Side-chain swaps in a minibinder designed against CheD

The target was the probable chemoreceptor glutamine deamidase CheD from Desulfovibrio.

Target sequence: MRNDDHIIGIGDVAASARPEAVLKTFGLGSCVAVILYDPLRTAGGMAHIALPEAAAGHTSSRAQPLAPAYYADKGMELLLRHMDRIRRGAGTGGLQARLVGGASMMPNSRYLIGKRNVDVLRQLLAHYAIPLVAEDVGGELSRTVFFEIANGKVTVASPGRKHIVL

Starting binder sequence: NLSELELAKLLLEFGAKYKDKFGMEAIYNVDENAEQFKKYMKKFFVKKGLIKEDEDEEVEELYQDYKNFFL

Predicted structure:
């Protein structure tokens, strides 16, 4: 198999049951990577979530609509569909979750989206009854994720910090 | 006055367009492309009616906002 890794951009979702696959994502500032792994079937997936919800209230918006996977709820749904497909309809049983990201630079109301992303994703995981087995969230540093399907290993890299294994 | 969520949506739309035009590596090398990035960011936000052509300080603020969200 080629050594082109699965690079997952903002608002993207991917899942794989190929043992040689490594799912990667970069630039997790306020964004959060949701990582699901099935150790029994050696299958995993990742979503790069940017926003907690589609809108905070009203009204006219000058932004063009974003793809559903940008949002925590729709991105989780898409990730679960991808996982279910490669697990042939196993549902949510046997999945373990990890969260990475959700940084905030400083206490500033303009930059609370990171905390909101983490909070919503925790609530969604609880709703789906998927155990959150590890996380590396918050703080002020950007994060990069390498997720190895073969063994479920999640490595988190940040500038000036030793790599963390979740 | 933009909400935090609406600003984030606009920055994400800009980022997607910038990536389409200049490729993924241009986003990874923001510091090497900072003036080009801000030039296109200004065009985008002017076109949206959110800033004026002479508001370079606002473009710098938006640039820092983008970096804080996504880099």

All structures and binding outcomes described here were computational predictions, and none was measured experimentally.

Trial 1 introduced Glu4→Arg/Glu13→Val into the binder's first helix and was expected to reduce affinity. Glu4 had lain against target residues Arg110 to Ile113, hydrogen bonding to the backbone of Leu112 and Ile113, whereas Arg4 touched only Tyr111. Val13 met target Leu66 but lacked the bond from Glu13 to the Gln64 backbone. Neither new side chain can accept hydrogen bonds as a carboxylate does, a plausible cause, though their effects were not separated. The starting design remained the current lead.

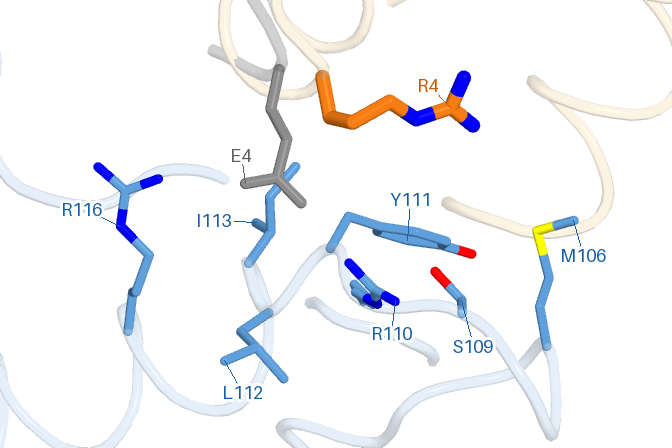
Binder Glu4→Arg beside target Arg110, Tyr111, Leu112 and Ile113, with the old side chain gray, the new one orange and target residues blue. Each close-up shows one of several predicted models, with close polar atoms joined by dashes; the text counts only contacts that most of the models share.

Trial 2 made the swap Lys9→Glu in the same helix, which was expected to enhance affinity. The lysine had only grazed the target, while the glutamate rested against target Leu51 and Ala55 and hydrogen bonded to Tyr71. An acceptor for the tyrosine hydroxyl probably suited this site better than a long, positive side chain. The swap was carried forward into the current lead.

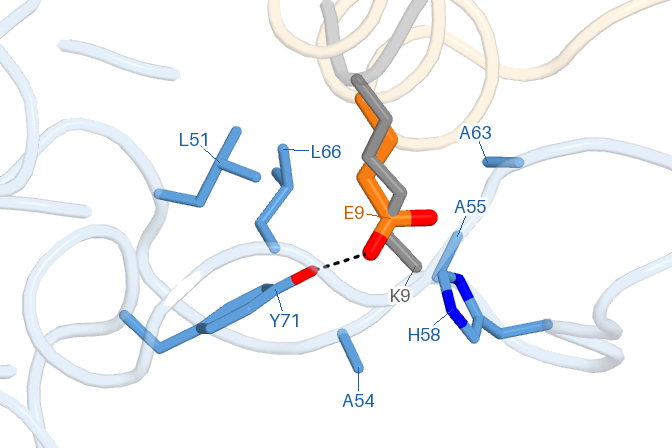
Binder Lys9→Glu with target Leu51, Ala55 and Tyr71.

In trial 3, Glu6→Leu/Glu9→Leu, both in the first helix, was expected to reduce affinity greatly. Position 6 went from marginal contact to touching target Ser60. Leu9 lay against target Leu51, Ala63 and Leu66 but gave up Ala55 and the bond to Tyr71. Nonpolar contact apparently could not replace that polar interaction, although Leu6 may have shared the blame.

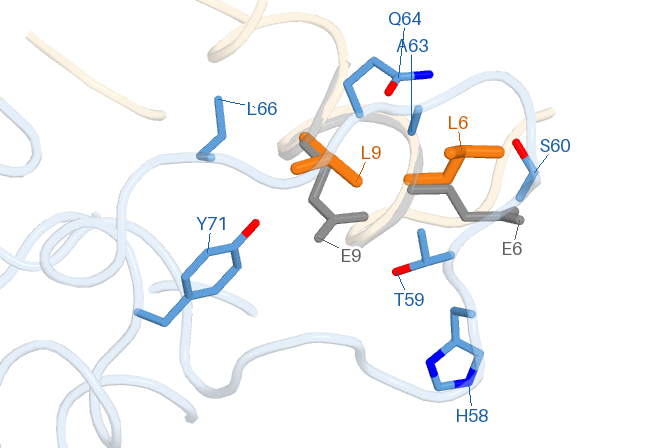
Binder Glu6→Leu/Glu9→Leu near target Ser60, Ala63, Leu66 and Tyr71.

Trial 4 placed Asn68→Phe in the fourth helix and left predicted affinity about the same. The asparagine had touched target Met106, and the ring instead reached Ser104, Met105 and Tyr111. The broader contact brought no evident benefit, and the swap was not kept.

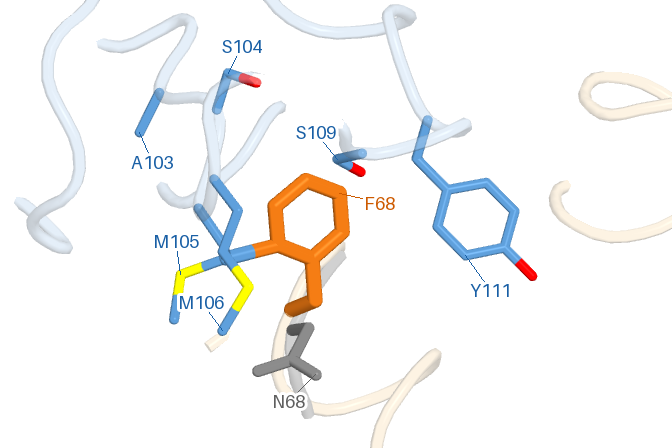
Binder Asn68→Phe with target Ser104, Met105, Met106 and Tyr111.

Asn68→Ser/Phe70→His, tried in the fourth helix in trial 5, was expected to have little effect on affinity. Ser68 left target Met106 and formed a backbone-to-backbone hydrogen bond with Ser30. His70 kept the phenylalanine's contact with target Ile10 but not Cys31. Elsewhere, binder Tyr28 gained a bond to the target backbone and binder Glu4 lost one, so gains and losses may have cancelled. The current lead stood.

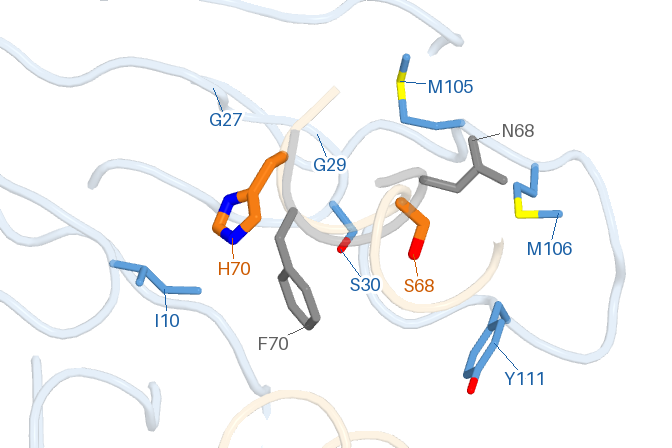
Binder Asn68→Ser/Phe70→His near target Ile10, Ser30 and Met106.

Trial 6 combined Leu5→Thr/Tyr28→Arg, in the first and second helices, with no appreciable change in expected affinity. Leu5 had touched target Pro52, Glu53, Ala55 and Ile113. The smaller threonine kept only Ala55 but hydrogen bonded to Arg116, perhaps in compensation. Arg28 lay against target Phe26 as the tyrosine had, and binder Lys19 gained a salt bridge to target Asp12. Neither swap was retained.

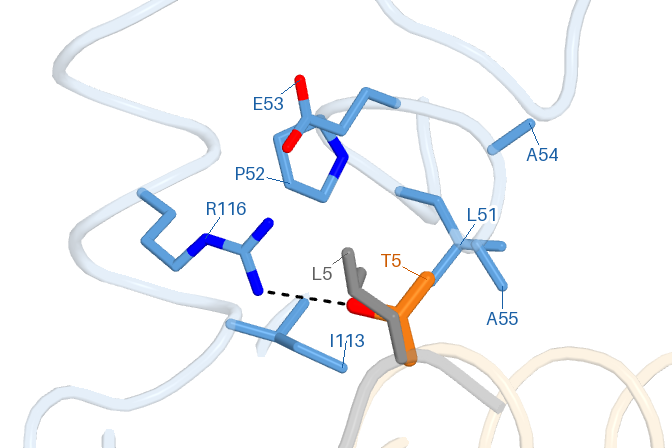
Binder Leu5→Thr with target Pro52, Glu53, Ala55 and Arg116.

In trial 7, Leu5→Tyr was expected to leave affinity essentially unchanged. The ring kept target Pro52 and added Leu51, while losing Glu53, Ala55 and Ile113. The position appeared to accept quite different side chains, and the current lead kept its leucine.

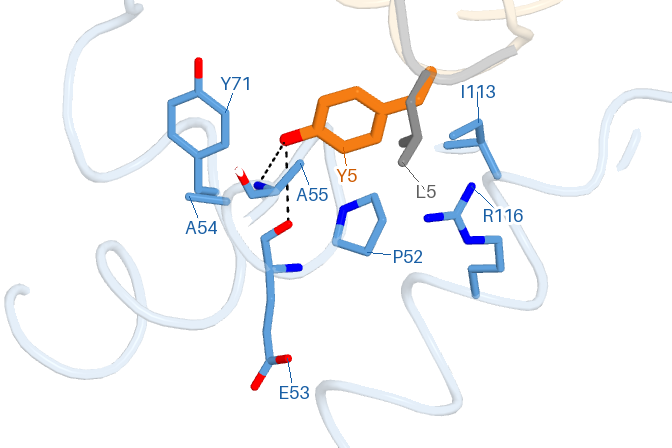
Binder Leu5→Tyr beside target Pro52, Glu53, Ala55 and Ile113.

Trial 8 introduced Leu12→Trp in the first helix and was expected to reduce affinity sharply. Leucine had sat among target Ile10, Ala50, Leu51, Leu66 and Tyr70, a largely hydrophobic cluster. Tryptophan exchanged Tyr70 for Cys31, while binder Tyr28 shifted from target Phe26 to Ile10 and binder Asp65 lost its hydrogen bond to target Tyr111. These wider changes suggested that the indole was too bulky to fit without disturbing the interface.

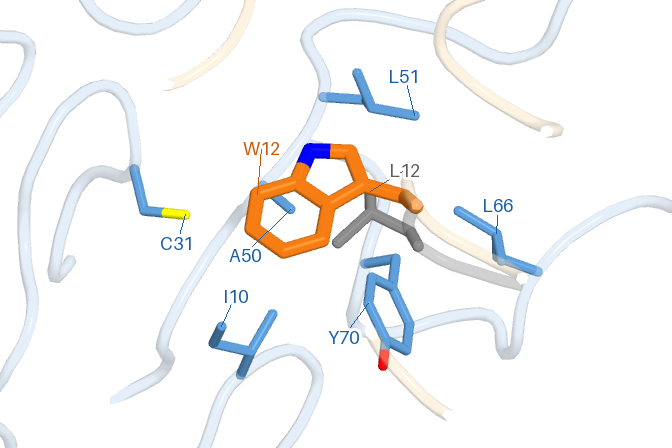
Binder Leu12→Trp among target Ile10, Cys31, Ala50, Leu51, Leu66 and Tyr70.

Glu9→Arg, the only swap in trial 9, was expected to reduce affinity. Arginine still touched target Leu51 but lost Ala55 and the hydrogen bond to Tyr71. Like the original lysine, it offered a positive donor where the target seemed to prefer an acceptor.

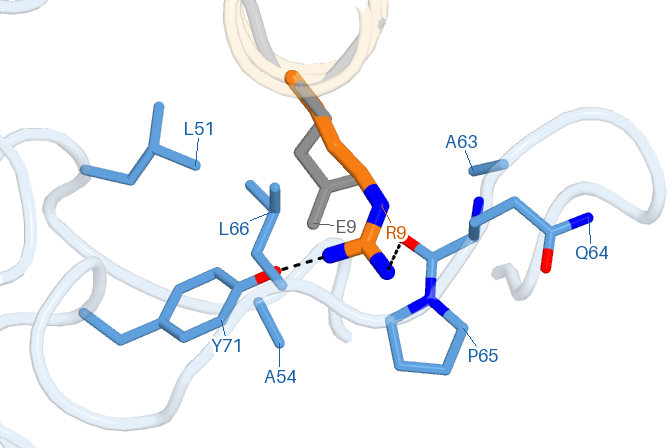
Binder Glu9→Arg with target Leu51, Leu66 and Tyr71.

Trial 10 made Leu7→Gln in the first helix, and predicted affinity held roughly level. Neither residue contacted the target consistently. Binder Glu4 lost its bonds to the backbone of target Leu112 and Ile113, and the contacts did not explain why this carried no clear cost. The swap was set aside.

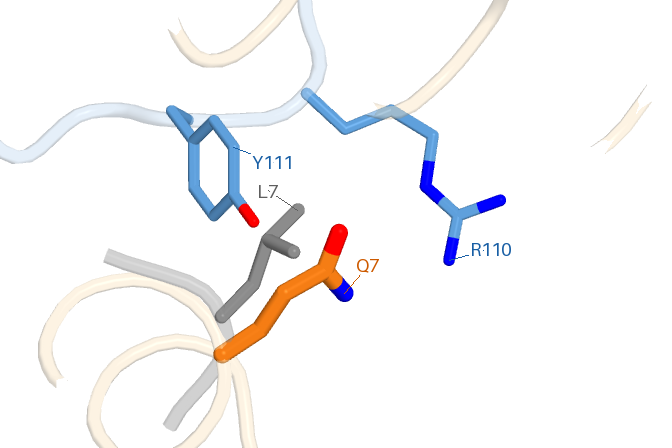
Binder Leu7→Gln with target Arg110 and Tyr111.

In trial 11, Glu9→Arg/Phe70→Met was expected to reduce affinity by a large margin. Arg9 again kept only target Leu51, and Met70 touched target Ile10 but not Cys31. Binder Leu12 also parted from target Ile10, and binder Glu13 lost its bond to target Gln64. The drop exceeded that for Arg9 alone, suggesting that replacing the ring with a flexible chain added a cost, at least in this combination.

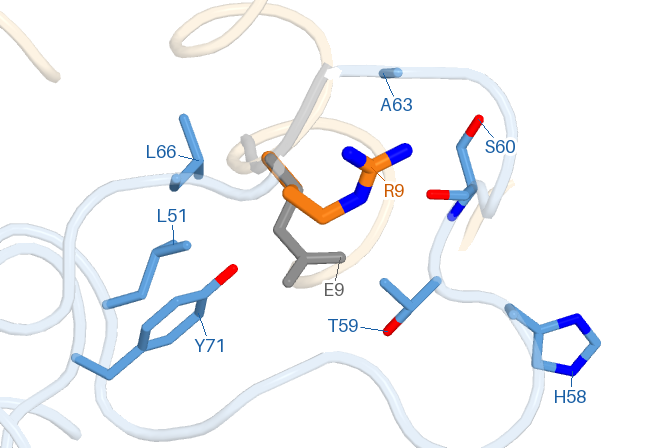
Binder Glu9→Arg near target Leu51, Ala63, Leu66 and Tyr71.

Trial 12 altered the binder's C-terminal residue, Leu71→Val, and was expected to be neutral for affinity. Both residues hydrogen bonded to target Ser142 through their own backbone, which probably made the side chain less important. The current lead was unchanged.

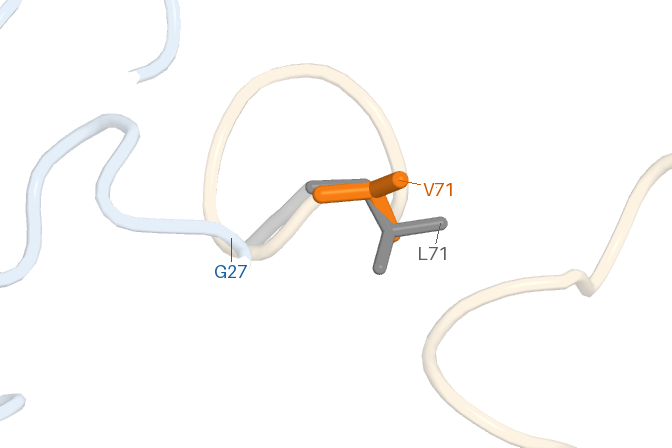
Binder Leu71→Val beside target Gly27.

With Glu13→Ser in trial 13, expected affinity hardly moved. Glutamate had touched target Ala63 and Gln64 and bonded to the latter's backbone, whereas the short serine only brushed Gln64 and Leu66. Binder Lys17 came to rest against target Gln64, possibly offsetting the loss. The swap was not adopted.

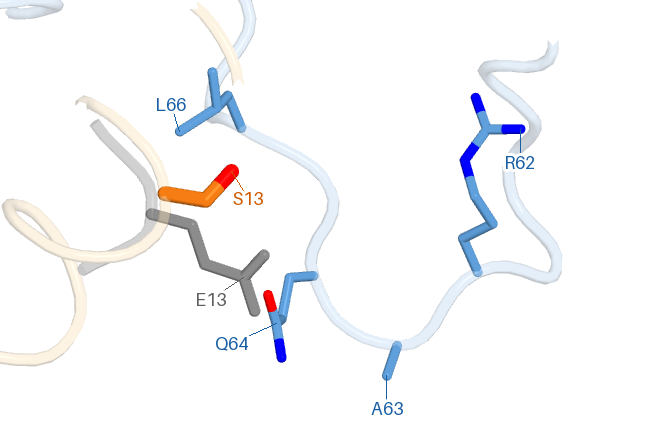
Binder Glu13→Ser with target Ala63, Gln64 and Leu66.

Trial 14 tested Leu10→Ile in the first helix and made little difference to predicted affinity. Leucine had leaned on target Arg62 and Ala63, which its branched isomer scarcely reached, so those contacts seemed to contribute little. Leucine was retained.

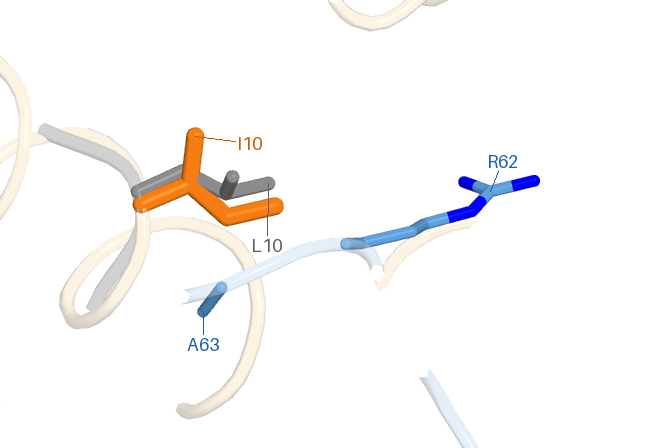
Binder Leu10→Ile beside target Arg62 and Ala63.

Trial 15 introduced Phe69→Tyr/Leu71→Ile at the binder's C-terminal end and was expected to enhance affinity. Tyr69 preserved the phenylalanine's backbone bonds to target Ser30 and its contact with Tyr111 and Ile113, and added a hydrogen bond to the Arg110 backbone. Ile71 kept the backbone bond to target Ser142. The added hydroxyl offered a plausible explanation, but neither swap was tested alone. Both entered the current lead.

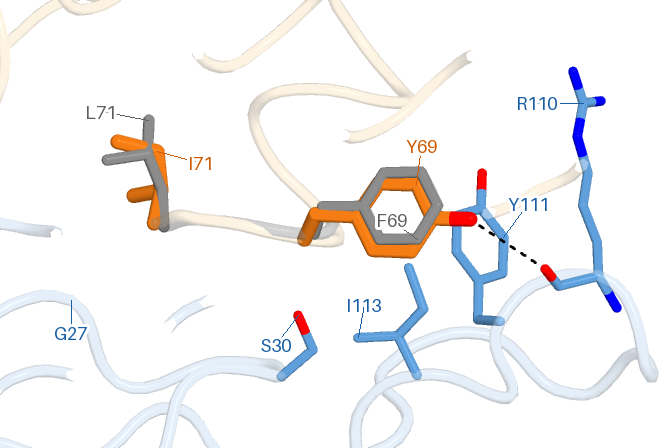
Binder Phe69→Tyr/Leu71→Ile with target Ser30, Arg110, Tyr111 and Ile113.

In trial 16, Glu13→Leu was expected to leave affinity much as it was. Leucine exchanged the contacts with target Ala63 and Gln64, including the hydrogen bond, for nonpolar contact with Leu66. As with serine, that bond appeared dispensable. The swap was not kept.

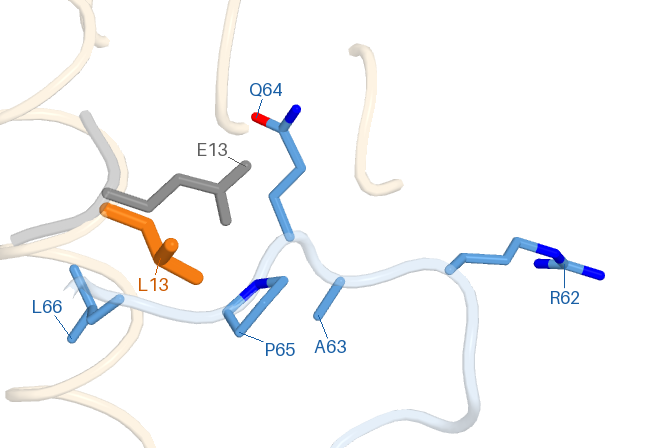
Binder Glu13→Leu near target Ala63, Gln64 and Leu66.

The best design overall carried Lys9→Glu/Phe69→Tyr/Leu71→Ile, which together were expected to enhance affinity greatly over the start.

Final binder sequence: NLSELELAELLLEFGAKYKDKFGMEAIYNVDENAEQFKKYMKKFFVKKGLIKEDEDEEVEELYQDYKNYFI

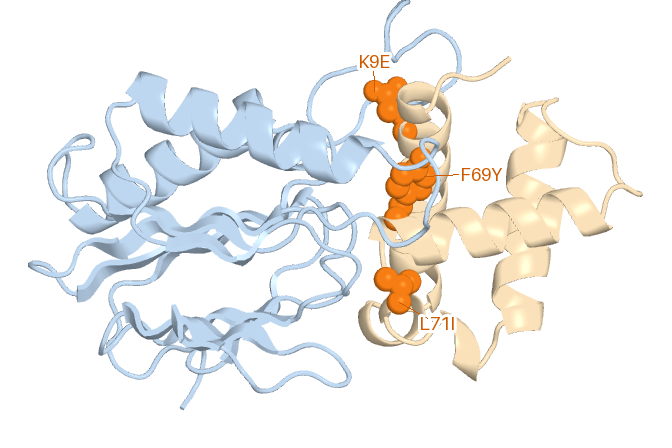
The whole final complex, with the target pale blue, the binder pale orange and the side chains that differ from the start as orange spheres.

Overall, the predictions favored a binder that engaged CheD mainly through its first and fourth helices. The clearest preferences were for glutamate at binder position 9, accepting a hydrogen bond from target Tyr71, and for a medium-sized aliphatic side chain, leucine, at position 12 against the target's hydrophobic cluster. Paired swaps gave weaker support to tyrosine at 69, reaching the target Arg110 backbone, and glutamate at 4, facing the backbone of target Leu112 and Ile113, although the Glu4 bonds could be lost without clear cost. A ring at 70 appeared to suit target Ile10. Binder positions 5, 7, 10, 13, 28, 68 and 71 tolerated substitution. The predictions argued against a positive side chain at 9 and tryptophan at 12 and, less certainly, against leucine at 6 or 9, arginine at 4 and methionine at 70.